# Minibinder designs against Acidimicrobiia thioredoxin

Target, thioredoxin from Acidimicrobiia: MTTRPHPTTDARFAFDVLRADQPVVVDFYADWCRSCQLLDPVLDELAADWGDRIRVVKLDVEANPHTAERYGVKGIPTLILFEAGEERDRMVNVIRRQAIEDRLGTLVP

Starting binder: NVAEEFGEDALDAETWLNQYKFFLRMFRRLRREGRLSGERAREMLARIRAYRALYLRALREEAAQ

Modelled complex:
């Protein structure tokens, strides 16, 4: 089974992210954002490597603006790490795999 | 000041264009939904203007290389 990033919505965010049993990395993106598009394959690789240890979730801020507003997302792409329903860290406009792993890398046992 | 949120890496014209477009699209949506107070509107427009200025500056710097 290949683990891949999967979409969430404003309505599903609490279930997919806040109530998840594992840490969750949320990608706030829009289709017109070239930097967001460059991040997509990096997240595909990370999701496959992390499997069930860290969930990767994507939120389209155009279709789902309320969550981005609630968490004060000030630019895209933005990655936010949630653990046990709480934001633990965020990275804005970071698209390199190593940079992401350096900030998040100790969460994967 | 808005630039401080992004750190010093990857501060090119495309970065600022993305942020400009993000806030402009959000502003338009909130206004259409009737959820944009006067104070909030002013704050968002100030940020939109700041990102546009950063974008134009980055374009000039890239052209001058």
């Amino acid at each position: 089974m290949t683990t891949r990033p999967h979409p969430t919505t404003d309505a599903r965010f609490a279930f997919d992210v806040l109530r998840a049993d594992q840490p969750v990395v949320v990608d706030f993106y829009a289709d017109w954002c070239r930097s967001c598009q460059l991040l997509d394959p990096v997240l595909d690789e990370l999701a496959a490597d992390w499997g069930d240890r860290i969930r990767v979730v994507k939120l389209d801020v155009e279709a789902n603006p309320h969550t981005a507003e609630r968490y004060g997302v000030k630019g895209i792409p933005t990655l936010i790490l949630f653990e046990a329903g709480e934001e633990r860290d965020r990275m804005v406009n970071v698209i390199r795999r190593q940079a992401i792993e350096d900030r998040l890398g100790t969460l994967v046992p | 000041n808005v630039a401080e949120e992004f750190g010093e890496d990857a501060l090119d014209a495309e970065t600022w264009l993305n942020q400009y477009k993000f806030f402009l699209r959000m502003f338009r949506r909130l206004r259409r939904e009737g959820r944009l107070s006067g104070e909030r509107a002013r704050e968002m427009l100030a940020r939109i203007r700041a990102y546009r200025a950063l974008y134009l500056r980055a374009l000039r710097e890239e052209a001058a290389q």

All structures, and the effect of every replacement, were inferred by computation rather than measured.

## Design 1: F6W

Binder F6, in the loop before the first helix, packed on target V92 and N93. With F6W, predicted affinity was similar to that of the parent, here the starting binder. The variant had no reliable pose, leaving the fit of the larger ring uncertain, and was not kept.

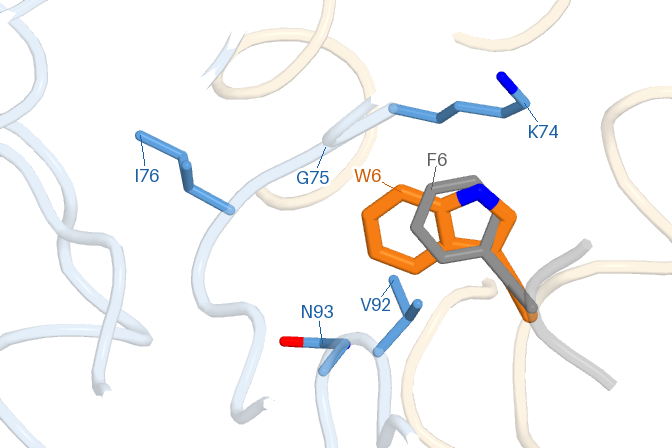
F6W near target V92 and N93, with the old side chain gray, the new one orange and target residues blue. In every panel, a dashed line is a polar contact in that particular model; the text follows the consensus of the predictions, so the two can differ.

## Design 2: E5S

In the same loop, E5 rested against target K74. E5S seemed not to matter for predicted binding. Serine only grazed target K74 and V92, suggesting that the glutamate had contributed little. The parent stayed.

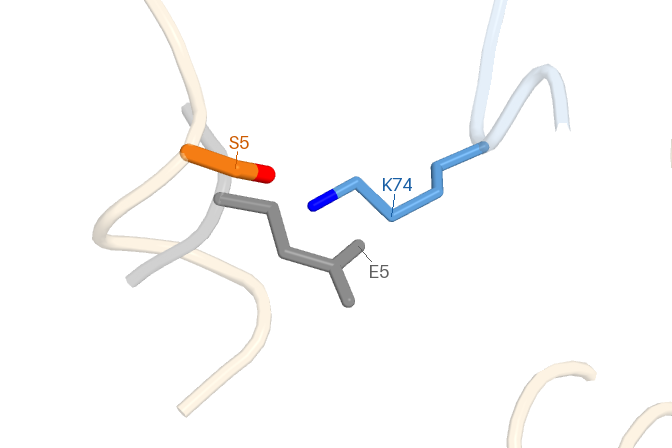
E5S beside target K74.

## Design 3: A10L

Loop residue A10 hydrogen-bonded to target N93 through its backbone. With A10L, the complex was predicted to form more readily. Leucine kept that bond and packed on target I95, while binder D9 gained contacts with target I95 and R96. The added hydrophobic contact probably helped anchor the loop. This design became the parent.

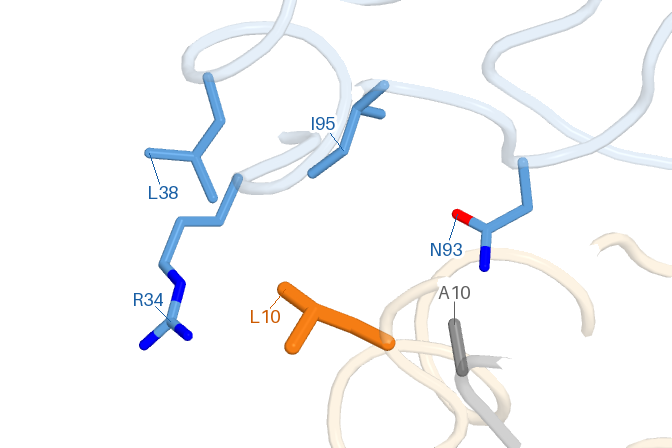
A10L among target R34, L38, N93 and I95.

## Design 4: F6I

F6I replaced the ring lying on target V92 and N93. Predicted binding strength shrank sharply, and the design was dropped. No dependable pose emerged, so it is only an inference that a branched side chain substituted poorly for a flat ring.

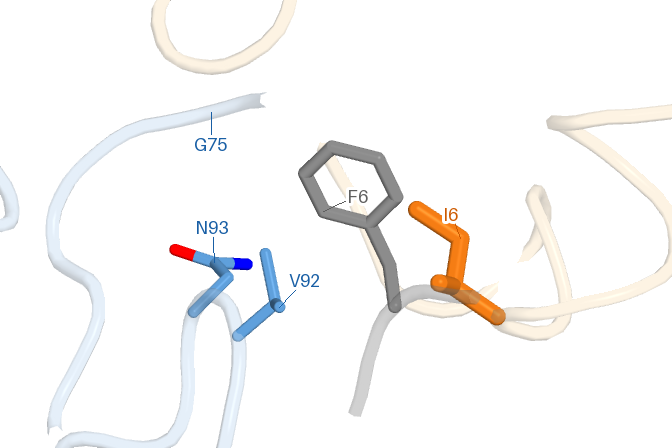
F6I, laid onto the parent's pose, near target G75, V92 and N93.

## Design 5: E14A

In the parent's first helix, E14 packed on target R34 and formed a salt bridge with it. E14A impaired predicted binding and was not kept. The variant's pose was uncertain, but alanine has neither the reach nor the charge for those contacts.

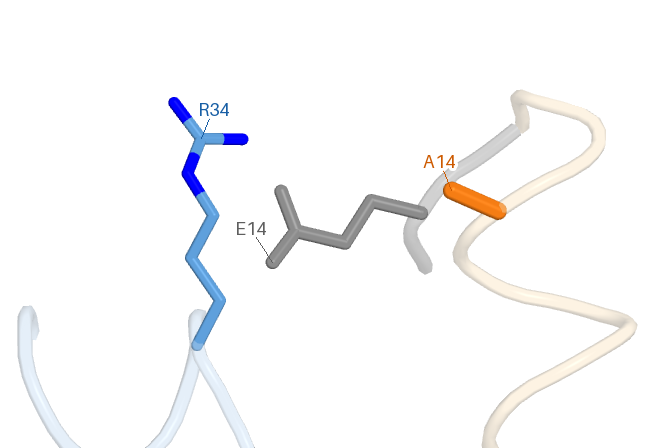
E14A beside target R34.

## Design 6: F23A

F23, also in the first helix, leaned on target K74. F23A gave higher predicted affinity and became the parent. Alanine made no stable target contact, and binder M26 moved its packing from target E69 to P65. Removing the ring may have let the helix settle differently, though the contacts did not clearly explain the gain.

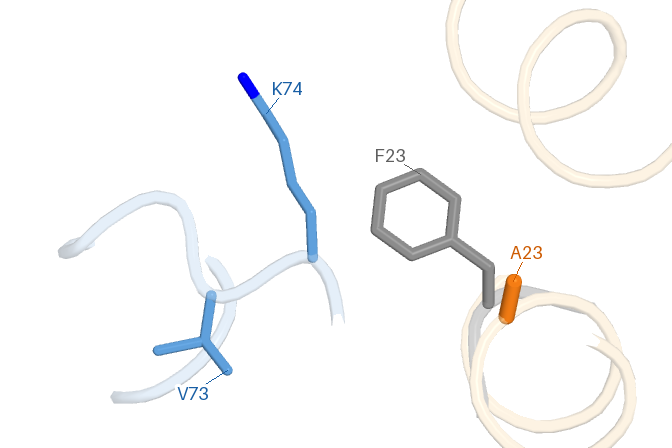
F23A near target V73 and K74.

## Design 7: F6M

F6M exchanged the ring on target V92 and N93 for a flexible chain. It seemed to hurt predicted binding badly and was discarded. Methionine reached target V92 but lost N93, suggesting that hydrophobicity could not stand in for a broad aromatic face.

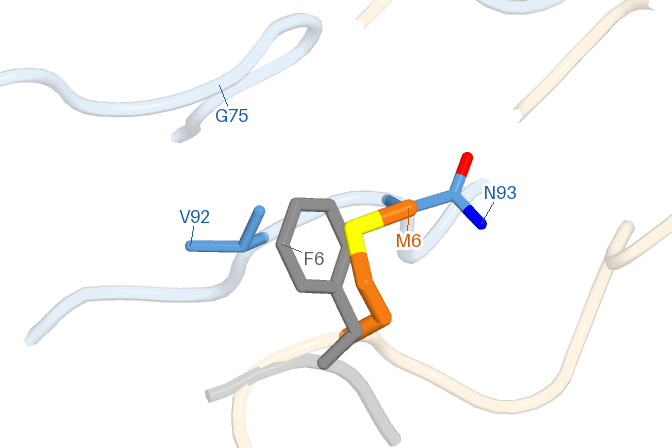
F6M near target G75, V92 and N93.

## Design 8: E14R/R35L

Binder E14 paired with target R34, and binder R35, in the loop between the helices, packed on target H66. With E14R/R35L, the complex was expected to form about as readily, so the parent stayed.

Binder R14 still packed on target R34 despite their like charges, while binder L35 hardly reached target H66. Packing by a long side chain may therefore matter more at position 14 than the salt bridge, although the two replacements could have offset each other.

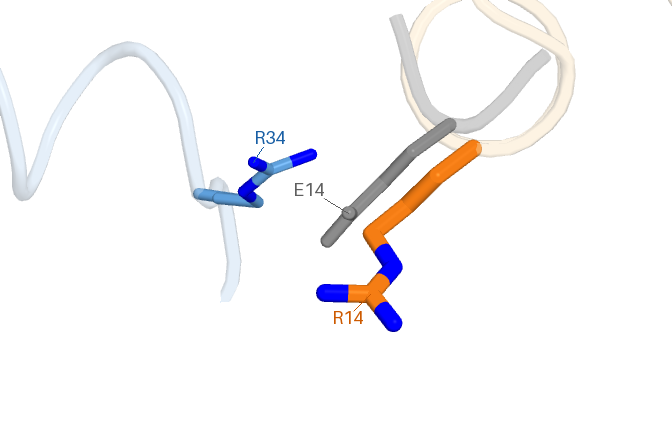
E14R beside target R34.

## Design 9: E14A

E14A was applied to the parent carrying A10L/F23A, where E14 still packed and paired with target R34. Computed binding strength fell steeply. Alanine had no lasting target contact, and a new contact between binder L10 and target S35 evidently did not compensate. Losing the reach to target R34 was the likely cause, and E14 was retained.

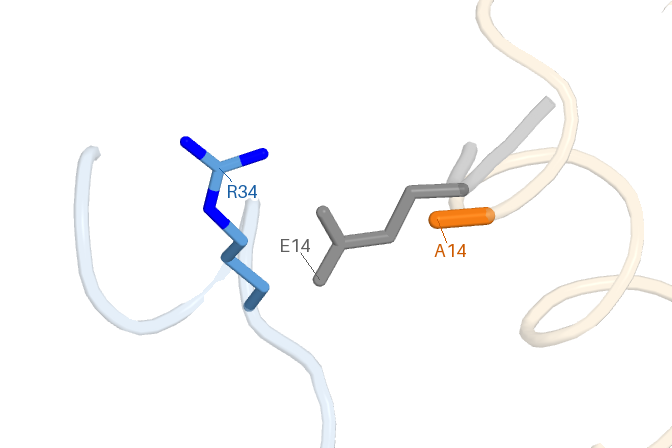
E14A in the A10L/F23A background, beside target R34.

## Design 10: L10A

L10A reverted the leucine that packed on target I95 and bonded through its backbone to N93. The predicted result was impaired binding. Alanine held neither contact, supporting the idea that leucine anchored the loop. L10 stayed.

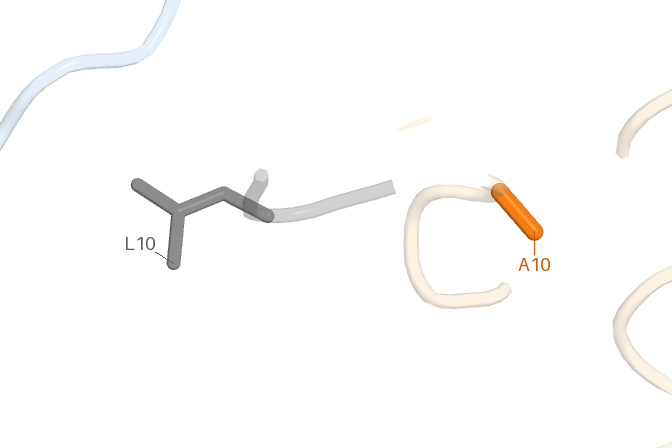
L10A, with the parent laid onto the new pose and no target residue near enough to be drawn.

## Design 11: N18E

N18, in the first helix, packed on target W32. Predicted affinity was much higher with N18E, which became the parent.

Glutamate packed along target W32, C33 and R34 and hydrogen-bonded to the R34 backbone. Binder T15 also bonded to target R34, and binder D9 took over the backbone bond to target N93 from L10. Carboxylates accept hydrogen bonds well from backbone amides near the start of a helix, which probably explains why an acid suited this site.

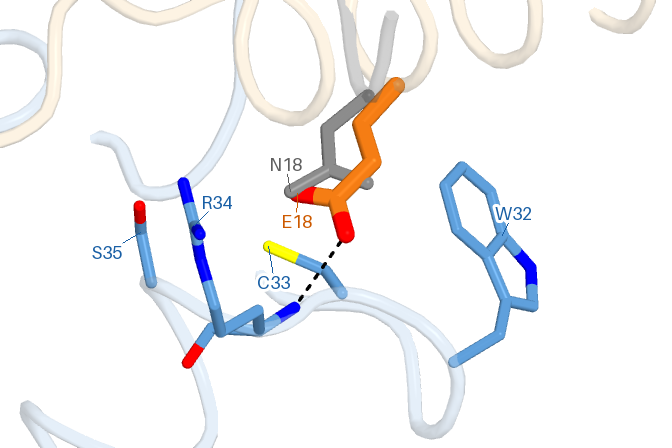
N18E against target W32, C33, R34 and S35.

## Design 12: E33D

E33, late in the first helix, only brushed target H66. E33D appeared to make no difference to modelled binding and was not kept. Aspartate was equally peripheral, so side-chain length probably had little to act on.

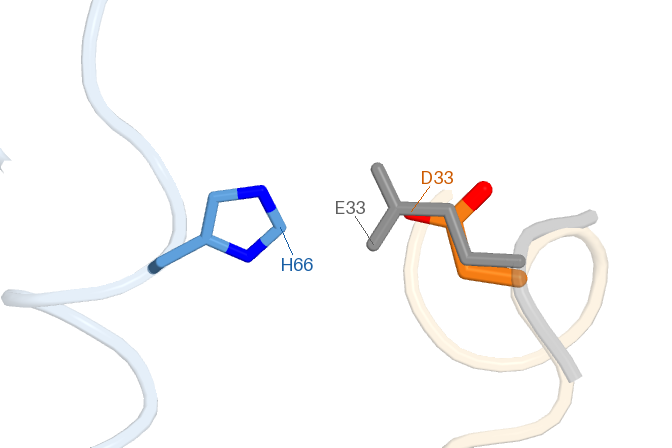
E33D near target H66.

## Design 13: F6I/E14D

F6 lay on target V92 and N93, while E14 engaged target R34. With F6I/E14D, the complex was predicted to form far less readily, and the parent stayed.

Isoleucine touched only target N93, aspartate made no steady contact, and binder T15 lost its bond to target R34. F6I had already fared poorly alone, so the cost of shortening E14 could not be separated out.

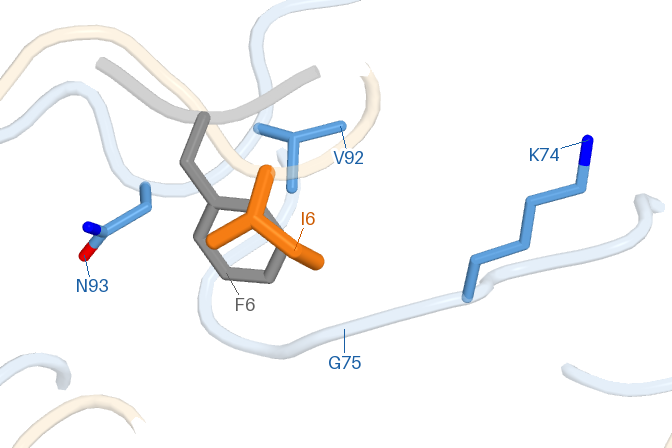
F6I, from F6I/E14D, near target K74, G75, V92 and N93.

## Design 14: E18D/L30M

E18 packed on target W32, C33 and R34 and bonded to the R34 backbone, while L30, further along the helix, touched target E69. Predicted binding strength grew with E18D/L30M, and this design became the parent.

Aspartate kept the W32 packing and the backbone bond, and methionine stayed on E69. Binder M26 gained target A68 and binder L10 recovered the bond to target N93 from D9, although binder R40 lost its salt bridge with target E69. The helix may have seated better, but neither replacement could be credited alone.

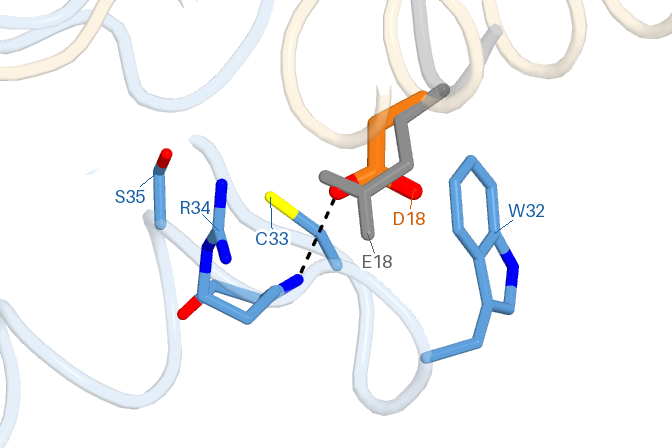
E18D against target W32, C33, R34 and S35.

## Design 15: T15S/R35Y

Binder T15 hydrogen-bonded to target R34, and binder R35 formed a salt bridge with target E69. T15S/R35Y brought a large predicted impairment and was dropped.

Serine kept the hydrogen bond, tyrosine packed on target H66 in place of the salt bridge, and binder M26 lost target A68 and E69. Either threonine's missing methyl group or disruption around target E69 could have been responsible. Binder R35 had been replaced without net cost in design 8, but it made no salt bridge in that parent.

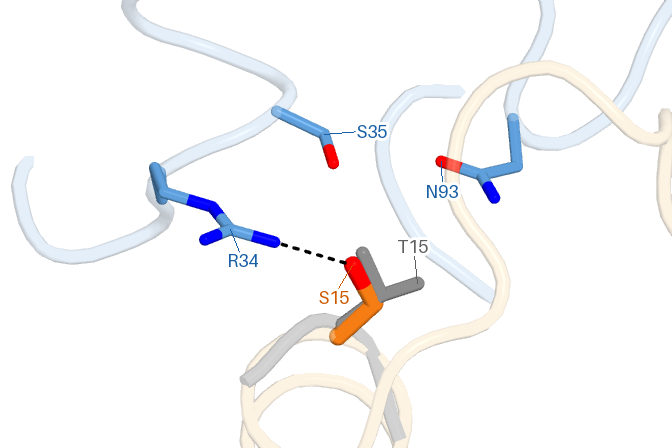
T15S near target R34, S35 and N93.

## Design 16: F6Y/M30L

F6 packed on target V92 and N93, and M30 on target E69. F6Y/M30L had lower predicted affinity than the parent and was not kept.

Both new side chains preserved those contacts, but binder M26 lost target A68 and E69, even as binder R35 and R40 gained polar contacts with target H66 and E69, respectively. The tyrosine hydroxyl, the loss of methionine or both may have been costly.

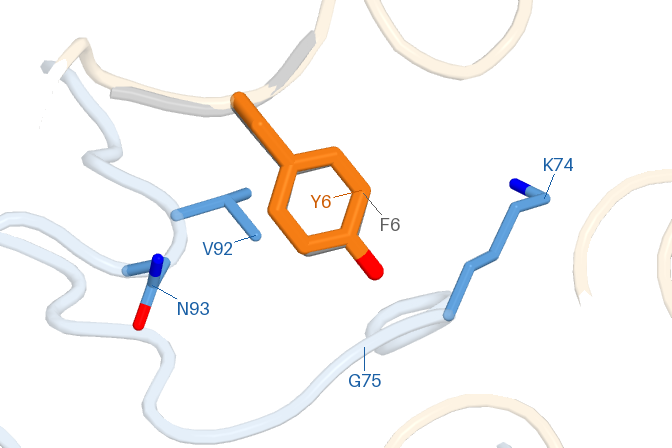
F6Y near target K74, G75, V92 and N93.

## The final design

Design 14 was the best overall. It carried A10L/N18D/F23A/L30M, had a confidently modelled interface and was predicted to bind far better than the starting binder.

Final binder: NVAEEFGEDLLDAETWLDQYKFALRMFRRMRREGRLSGERAREMLARIRAYRALYLRALREEAAQ

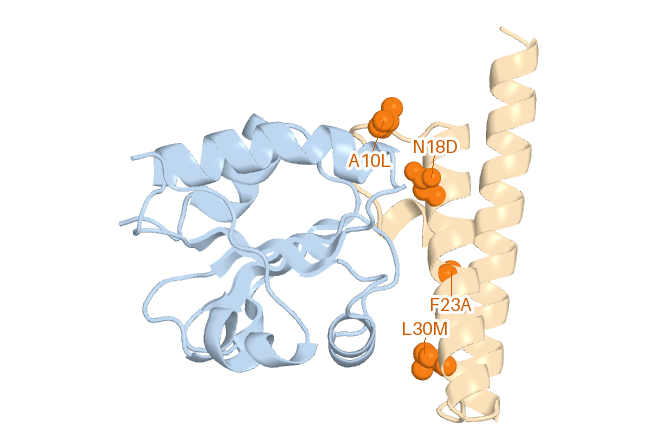
The final complex, with the target pale blue, the binder pale orange and side chains that differ from the start as orange spheres.

## What the predictions favor

In the binder's opening loop, the predictions favored phenylalanine at position 6 against target V92 and N93, and leucine at 10 against target I95. Tryptophan at 6 was neutral but uncertainly placed, and tyrosine was never tested alone.

Around target W32 to R34, they favored an acid at binder position 18 that bonded to the R34 backbone, and a long side chain at 14 that reached R34. Glutamate at 14 also supplied a salt bridge. Binder D12 and T15 added polar contacts to the same arginine.

Further along, alanine was preferred to phenylalanine at binder position 23, while methionine at 30 was favored only as part of a pair. Binder F22 packed on target V61 and V73 to I76, and binder Q19 and Y51 bonded to the target backbone at I76 and K74. These three were never varied, so their importance rested on the structures alone. Binder positions 5 and 33 tolerated the replacements tried.

The predictions argued against isoleucine or methionine at binder position 6, alanine at 10 or 14, and the combination T15S/R35Y.